# Mutating a minibinder against a bacterial response regulator

The target, a bacterial two-component system response regulator: MFAAVGLPHGRSGLFNWPEYRFAADMTQRLSIVVVEKDRERAMLIVDGLRDAGNFDVMVIAEETGLARRIAQRNPDLVLIDAGNPSRDVLEELTLATAPMQRPVAMFVDQSDGAMTKAAIEAGMSAYVVDGLRADRIKPILDAAIARFHMLQKMRIEVAETRRALEERKVIDRAKGILMRARGIGEEQAYALLRKTAMDQGRKLPEVAQALVMTADLLK

The starting design, a minibinder of 67 residues: MKKKKYTPEEERKLFPEFYKRFKEEFEKGKDLDELSFLEDGMPPELEEFYLELKKYFKELKKLRKEQ

In silico complex, binder last:
Amino acid sequence: MFAAVGLPHGRSGLFNWPEYRFAADMTQRLSIVVVEKDRERAMLIVDGLRDAGNFDVMVIAEETGLARRIAQRNPDLVLIDAGNPSRDVLEELTLATAPMQRPVAMFVDQSDGAMTKAAIEAGMSAYVVDGLRADRIKPILDAAIARFHMLQKMRIEVAETRRALEERKVIDRAKGILMRARGIGEEQAYALLRKTAMDQGRKLPEVAQALVMTADLLK
Amino acid sequence: MKKKKYTPEEERKLFPEFYKRFKEEFEKGKDLDELSFLEDGMPPELEEFYLELKKYFKELKKLRKEQ
């Protein structure tokens, strides 16, 4: 019964668990794309989703233009029934569904350890080798979302740590430049950078970067 | 095979627990290659998550060393 329609306030940006809220308690529906070529299997998945909750579901039966259709829809989650995918098909589905941006669960009929590892390393939030059953859809969704959230949190923390380190390095270089150019101590150089940033309405790392870039030009 | 199979709901609760335990051992200075919370029969998703934790904390260690 649930026809798929994109919501205007769709999910942009990164998921942040537990702040990412499913619409169950707010009456908004999560947008799910189901990639499935077989009509009977698609109905099984849709029925499982209907039993699992109130979702905005779109079924895509054709792989032509899949990446574009998923990008345009910008779903909260993707379910793929890949059947028995080759390694190349697995890679293409991974690229099309963008598992770094949303949880992606893939169902396969059979798999070996190498294929399973490849799928998970490519970023799939769930890779299920137990056949497709309606009573398994909800638990698989929940697991995929939880895993995606934790991985996103880790990736964000690394990126923030790297940014902080880079900012510290540029500020340290800028202090060194000022210390040599003005014959002042480190504390005085830092105070000068902070004062300059405040006077210009700019962040300290930005002022420091500008100084470093200017000093590099004068070498 | 008699190995425990985790339900997806049980797996959901394990991911935050694994992260927390791994982070605690990392902050204590433990060797990341000596840490393991995996058991035989763990779902592949949990095994991969454990490997991602190792990659994540190794990157953090590298970044902190450069300070």

The site was mostly helical, comprising target I120, E121 and residues spread between R136 and K169, along with Y127 on a strand. All structures and binding effects described here were predicted by computation, not measured.

Each trial mutated the binder and was compared with the parent sequence, the best design up to that point. At the outset, the binder could not be placed reliably on the target.

## Trial 1: L53R

With L53R, in binder helix 2, the modelled interface deteriorated. Neither version had a dependable pose, so no contacts could explain the cost of trading a hydrophobic side chain for a charged one. Leucine stayed.

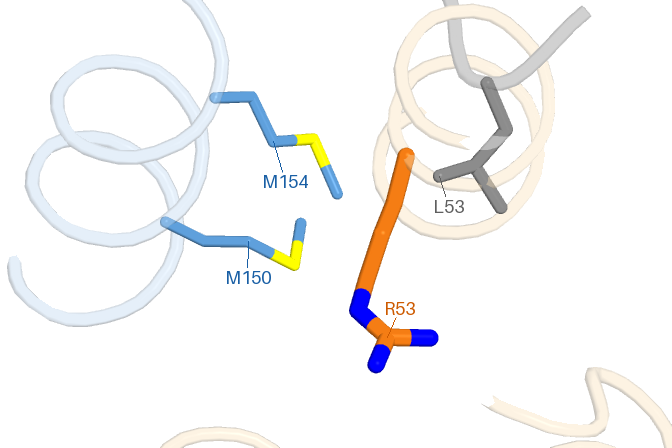
Binder mutation L53R near target M150 and M154, with the old side chain gray, the new one orange and target residues blue. The close-ups each come from a single predicted structure, whose polar contacts are dashed; the text follows the consensus of the predictions, so the two can differ.

## Trial 2: R12K

R12K, in helix 1, improved the modelled interface. The binder now had a credible pose, in which K12 lay against target D142 and A143 and formed a salt bridge with D142. A positive charge suits that acidic neighbor, but arginine is positive too, so the advantage of lysine was unclear. This variant became the parent sequence.

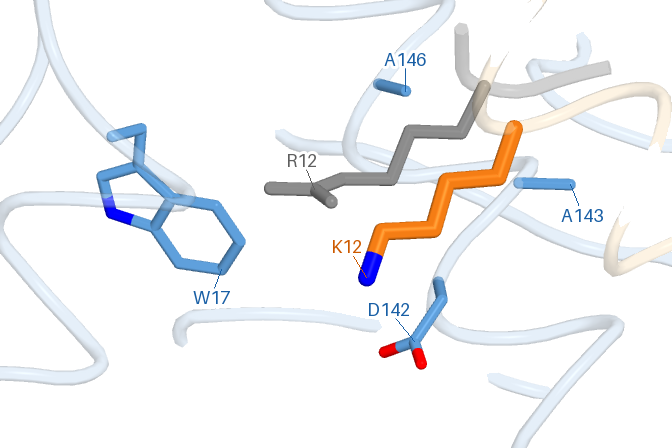
Binder mutation R12K with target W17, D142, A143 and A146.

## Trial 3: E9W and E45K

When E9W in helix 1 was paired with E45K in helix 2, the modelled interface deteriorated. E9 had rested on target P139 and E45 on target I120, whereas the variant could not be placed with confidence. The bulky indole, the charge reversal or both may have been responsible. Neither was kept.

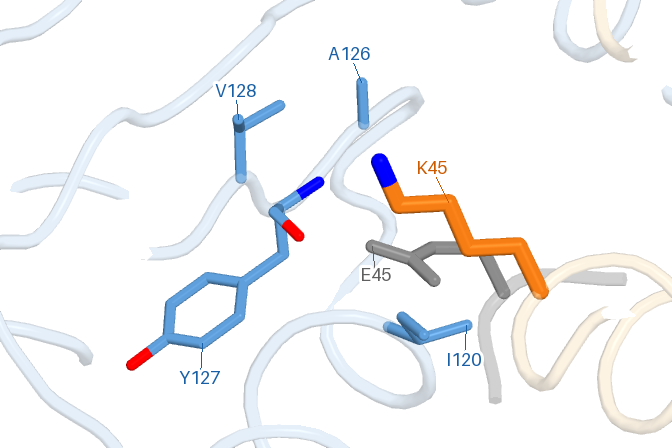
Binder mutation E45K with target I120, A126, Y127 and V128, the variant laid onto the earlier design's pose.

## Trial 4: L60H

L60H, in helix 2, made the modelled interface deteriorate sharply. Leucine had lain against target E157 and T161, and with histidine the pose became uncertain. A flat, polar ring was probably a poor substitute for an aliphatic side chain fitted against the target helix. The parent sequence stood.

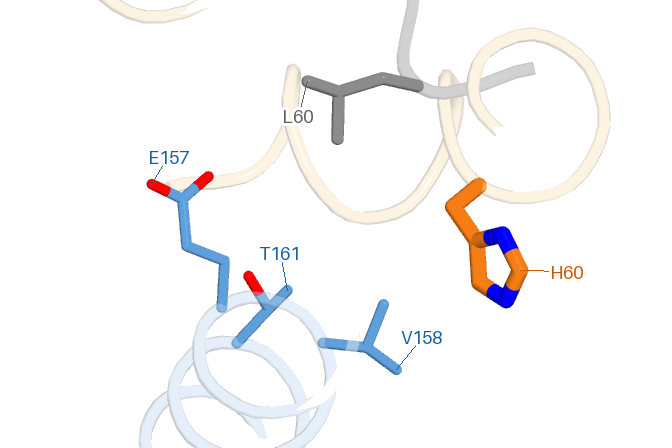
Binder mutation L60H with target E157, V158 and T161.

## Trial 5: K23M

The helix 1 mutation K23M led the modelled interface to deteriorate. K23 had only grazed target E157, yet the variant had no reliable pose. Methionine preserves much of lysine's length but lacks its charge, so attraction to the nearby glutamate may have mattered even without close contact. Lysine was retained.

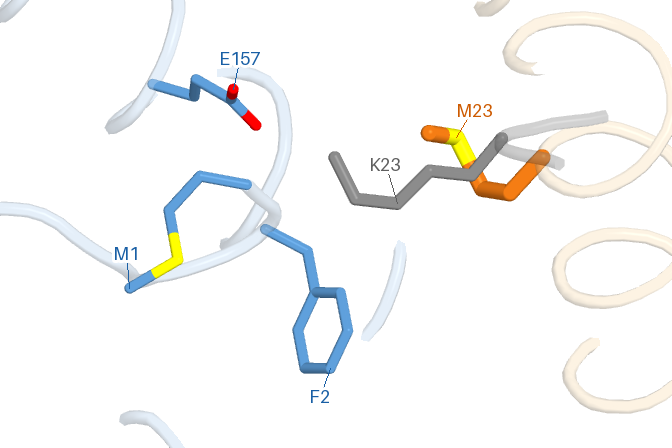
Binder mutation K23M with target M1, F2 and E157, the variant laid onto the earlier design's pose.

## Trial 6: E66K

After E66K, at the end of helix 2, the modelled interface deteriorated. E66 had touched target L165 and made a backbone hydrogen bond to target R168, while the lysine variant lacked a trustworthy pose. Added positive charge near target R168 and K169 may have unsettled this particular parent, although a backbone bond does not itself require glutamate. The mutation was dropped.

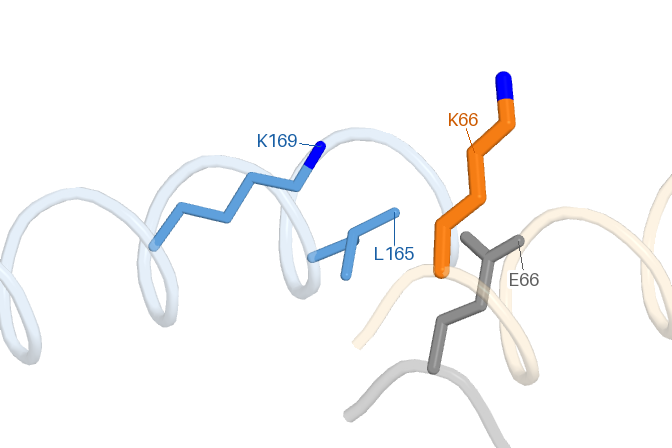
Binder mutation E66K with target L165 and K169.

## Trial 7: E11D and L60V

Combining E11D in helix 1 with L60V in helix 2 caused a large deterioration of the modelled interface. E11 had merely brushed target A143, whereas L60 had sat against target E157 and T161. No convincing pose remained.

Valine is shorter than leucine and less favorable in helices. Together with L60H, this suggested that position 60 needed leucine's shape, though E11D could have contributed. Both mutations were discarded.

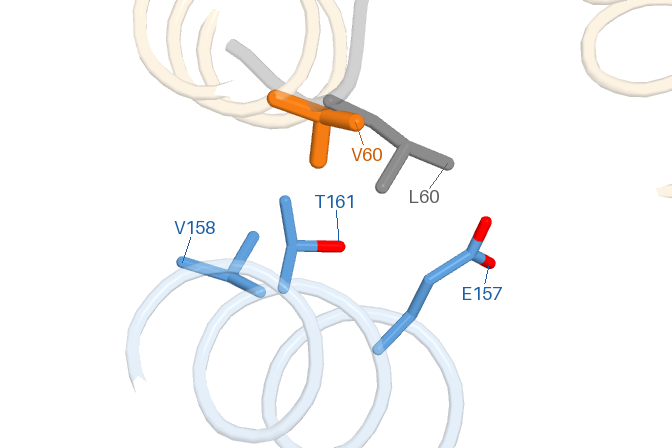
Binder mutation L60V with target E157, V158 and T161.

## Trial 8: E45S and Q67L

E45S in helix 2 and Q67L in the terminal loop together improved the modelled interface greatly. Position 45 exchanged its contact with target I120 for a backbone hydrogen bond to target R147. Like the glutamine before it, L67 touched target R168 and made a backbone hydrogen bond to it, but it also reached target A164 and L165.

Leucine suits that small nonpolar patch and plausibly anchored the binder's tail, though its effect could not be separated from the serine's. Both mutations entered the parent sequence.

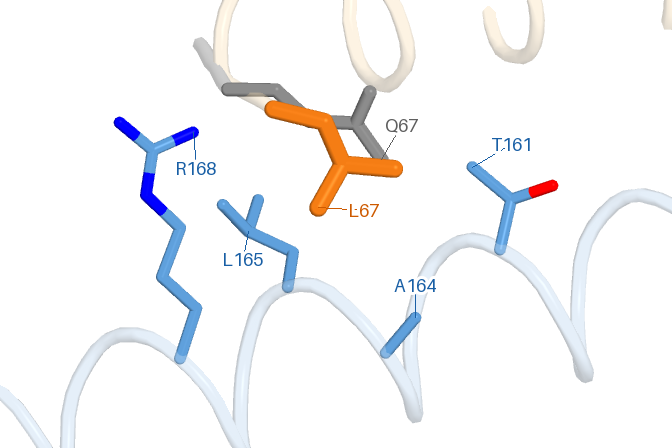
Binder mutation Q67L with target T161, A164, L165 and R168.

## Trial 9: F57V and E59Q

The modelled interface deteriorated with F57V and E59Q, both in helix 2. V57 still met target M154, but with a smaller side chain. Neutral Q59 lay against target V158 and gave up the salt bridge that E59 had made with target R162.

The pose also shifted. Binder P8 left target P139 and I140, and E9 left P139, while binder K12, F18 and Y19 picked up target P139, M150 and A146, respectively. These gains apparently did not offset the losses, and the pair was rejected.

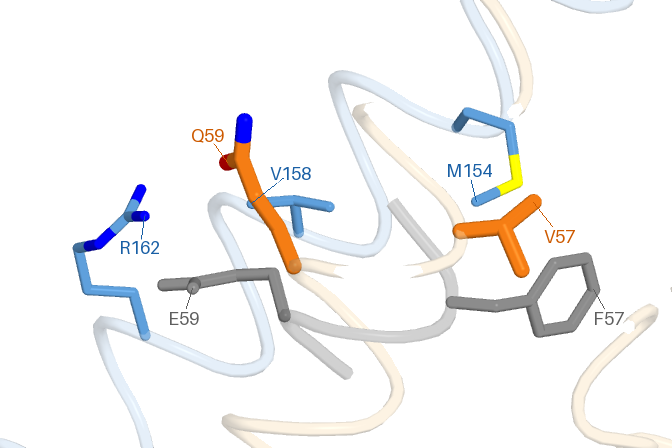
Binder mutations F57V and E59Q with target M154, V158 and R162.

## Trial 10: P8I and F49Y

With P8I in helix 1 and F49Y in helix 2, the modelled interface deteriorated severely. P8 had contacted target P139 and I140, and F49 had nestled among target R147, M150 and L151. The variant could no longer be positioned reliably. Tyrosine's hydroxyl may have fitted poorly in those largely nonpolar surroundings, but the loss of proline could also have mattered. Neither mutation was carried forward.

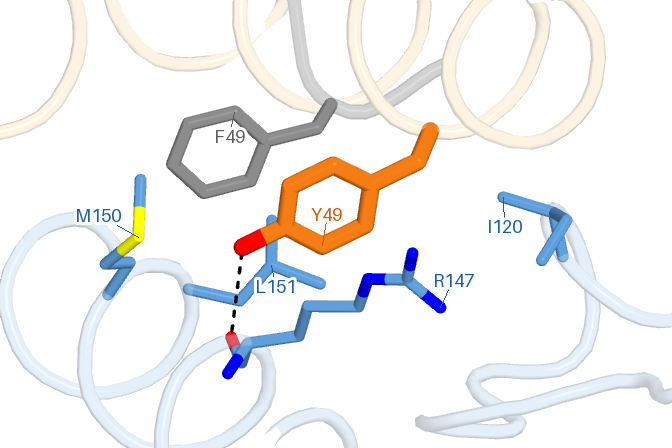
Binder mutation F49Y with target I120, R147, M150 and L151.

## Trial 11: P8K

P8K, in helix 1, left the modelled interface essentially unchanged. Lysine kept proline's contacts with target P139 and I140, presumably through its hydrocarbon stem, and added target A143. Elsewhere, binder E66 lost its backbone hydrogen bond to target R168.

Proline was thus dispensable, which cast more suspicion on F49Y in the previous trial without clearing isoleucine. The parent sequence kept P8.

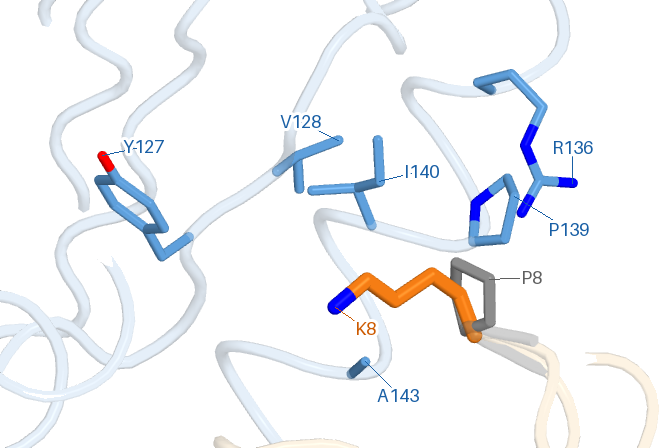
Binder mutation P8K with target Y127, V128, R136, P139, I140 and A143.

## Trial 12: F49L and R64H

Two helix 2 mutations, F49L and R64H, made the modelled interface deteriorate. L49 retained target M150 and L151 but no longer reached target R147. Position 64 only skimmed target T161, before and after.

Elsewhere, binder K12 lost its salt bridge with target D142 while gaining contact with target A146. Binder E66 traded its backbone bond to target R168 for a salt bridge with target K169, and binder L67 left target A164. Leucine may have filled phenylalanine's space incompletely, although R64H also removed a positive charge. Both were set aside.

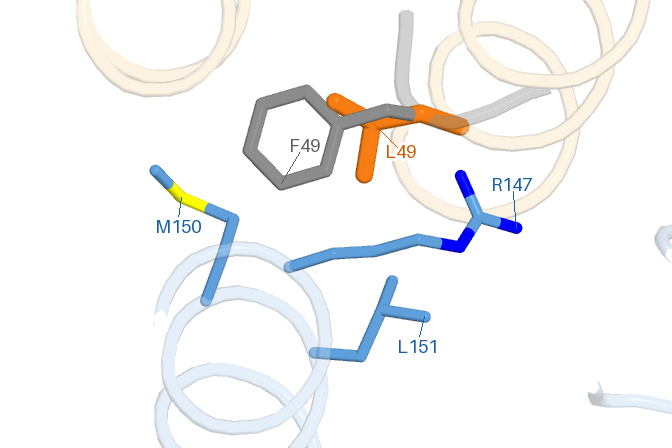
Binder mutation F49L with target R147, M150 and L151.

## Trial 13: L63R and E66S

A steep deterioration of the modelled interface followed L63R and E66S in helix 2. L63 had leaned on target T161 and R162, and E66 had met target L165 and R168. The variant had no dependable pose. Adding an arginine beside target R162 while removing an acid may have created repulsion along this basic stretch, besides sacrificing leucine's fit. The parent sequence was kept.

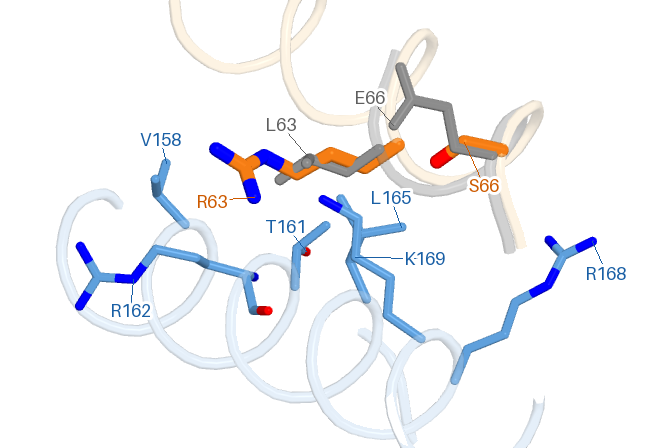
Binder mutations L63R and E66S with target V158, T161, R162, L165, R168 and K169.

## Trial 14: F15Y and Y56L

The modelled interface improved with F15Y in helix 1 and Y56L in helix 2. Y15 stayed against target A146 and R147 but lost target A143. L56 kept target M154 and R155, giving up tyrosine's contacts with target L151 and V158 and its hydrogen bond to R155.

The gains appeared at other binder positions: E52 formed a salt bridge with target R155, L53 reached target M154, and P8 met target Y127. The smaller leucine may have let its neighbors settle closer and freed R155 for an acidic partner, but neither mutation was tested alone. Both joined the parent sequence.

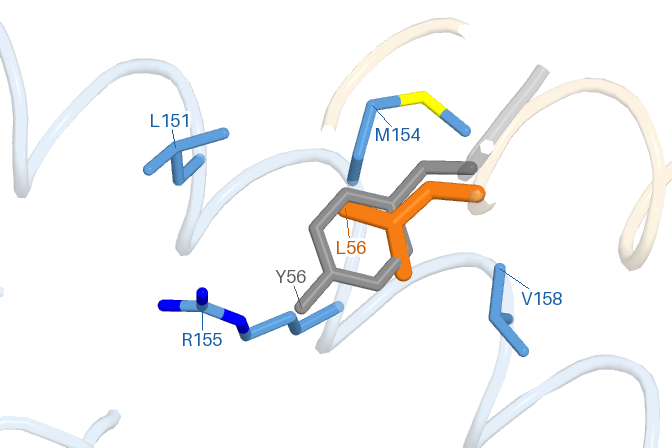
Binder mutation Y56L with target L151, M154, R155 and V158.

## Trial 15: F49W and F57Y

F49W and F57Y, both in helix 2, caused the modelled interface to deteriorate substantially. W49 kept target R147, M150 and L151 and added a hydrogen bond to the backbone of R147, while Y57 still touched target M154. However, binder P8 lost target Y127, and binder Y19 lost target M154.

The larger rings may have displaced helix 1, at a cost that the new hydrogen bond did not repay. Both phenylalanines stayed.

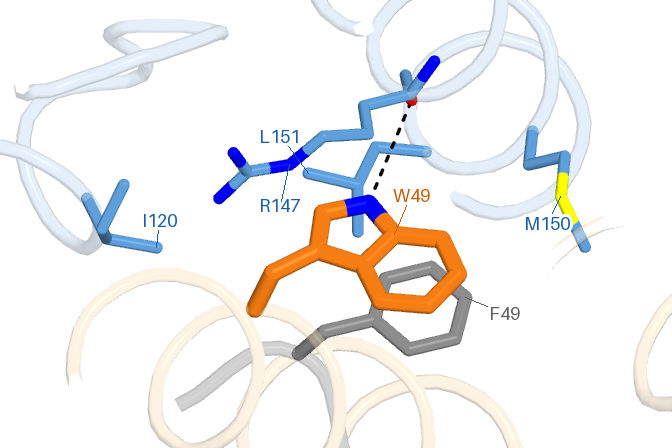
Binder mutation F49W with target I120, R147, M150 and L151.

## Trial 16: E66K

E66K, tried again at the end of helix 2, made no appreciable difference to the modelled interface. K66 held on to target L165 but lost the backbone hydrogen bond to target R168 and the salt bridge with target K169.

The same mutation had been harmful in trial 6. Perhaps the contacts acquired since then, including those of binder L67, made the glutamate less important. E66 nevertheless remained.

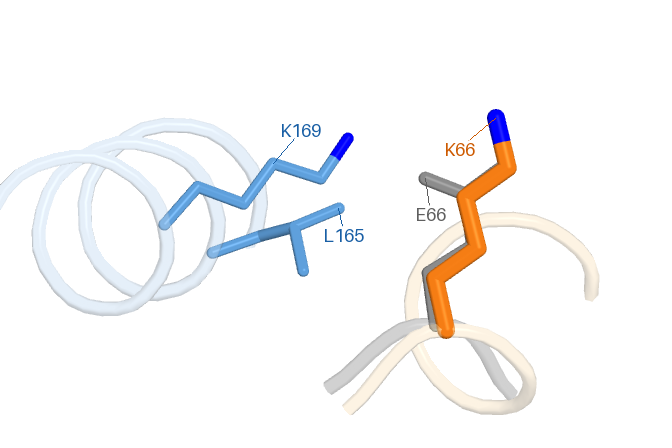
Binder mutation E66K with target L165 and K169.

## Trial 17: E9A and K12R

With E9A and K12R in helix 1, the modelled interface held about steady. A9 retained only a glancing contact with target P139. R12 still lay against target D142 and A143, though without the salt bridge. Binder P44 gained target T116, and binder P8 lost target Y127.

Lysine's advantage in trial 2 therefore seemed to depend on context, unless E9A masked it here. The parent sequence did not change.

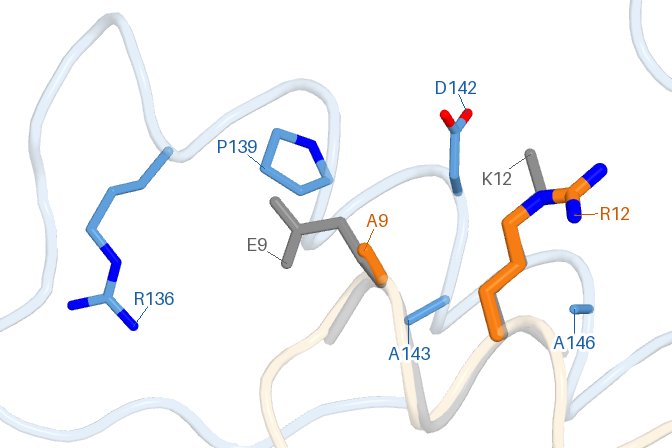
Binder mutations E9A and K12R with target R136, P139, D142, A143 and A146.

## Trial 18: F49H

Under F49H, in helix 2, the modelled interface deteriorated markedly. Histidine kept target R147 and L151 but left target M150 for I120 and S125. Binder E11 gained a salt bridge with target R147, binder Y15 moved from target A146 to M150, and binder E48 met target K117. Meanwhile, binder P8 and Y19 lost target Y127 and K153, respectively.

This was the only mutation of F49 tested alone, and it suggested that a smaller, polar ring could not seat the binder as phenylalanine did. It was not kept.

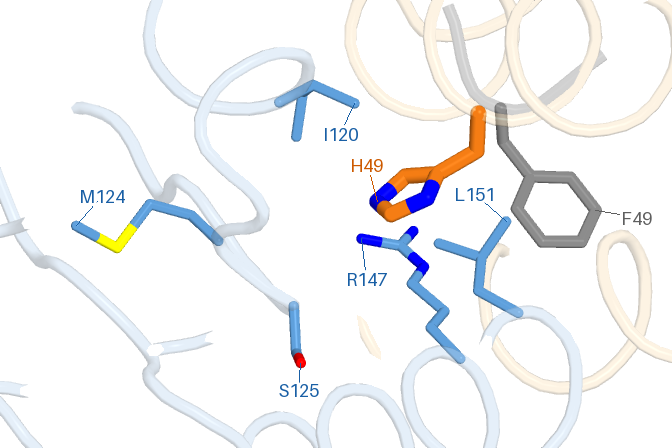
Binder mutation F49H with target I120, M124, S125, R147 and L151, the old binder laid onto the new pose.

## The resulting design

The best design came from trial 14 and carried R12K, F15Y, E45S, Y56L and Q67L. Its modelled interface was greatly improved over the start and was predicted with confidence.

Its sequence: MKKKKYTPEEEKKLYPEFYKRFKEEFEKGKDLDELSFLEDGMPPSLEEFYLELKKLFKELKKLRKEL

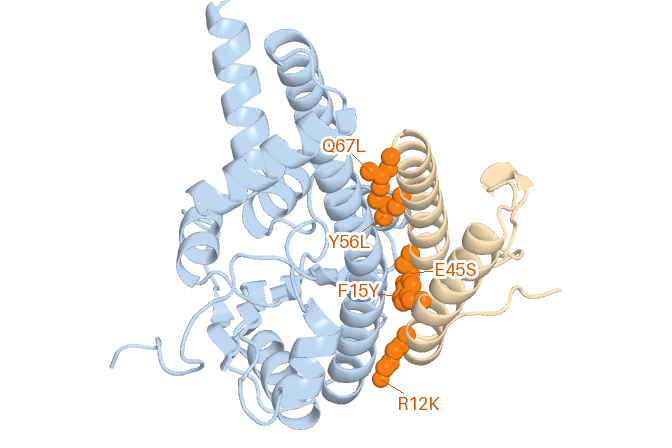
The whole final complex, with the target pale blue, the binder pale orange and the side chains that differ from the start as orange spheres.

## What this target wants from a binder

The predictions favor a hydrophobic face running along the target's long helix. Binder F49 sat against target R147, M150 and L151, and every variant that replaced it fared worse, whether the substitute was smaller, larger or more polar, though most carried a second mutation. Binder Y19, L53, L56 and F57 gathered around target M154. Leucines at binder positions 60, 63 and 67 continued this face from target V158 and T161 to A164 and L165. At the other end, binder P8 covered target Y127, P139 and I140, and Y15 lay against target A146 and R147.

Around that face, the predictions favor complementary charges: binder K12 for target D142, K23 and R64 for target E157, and E52 and E59 for target R155 and R162. Binder positions 8, 9, 12 and 66 tolerated some substitutions once the design had improved.

The predictions argue against charged or polar replacements for the leucines at 53, 60 and 63, against shortening L60 or removing the charge of K23, and against changing F49, even when a substitute offers a new hydrogen bond.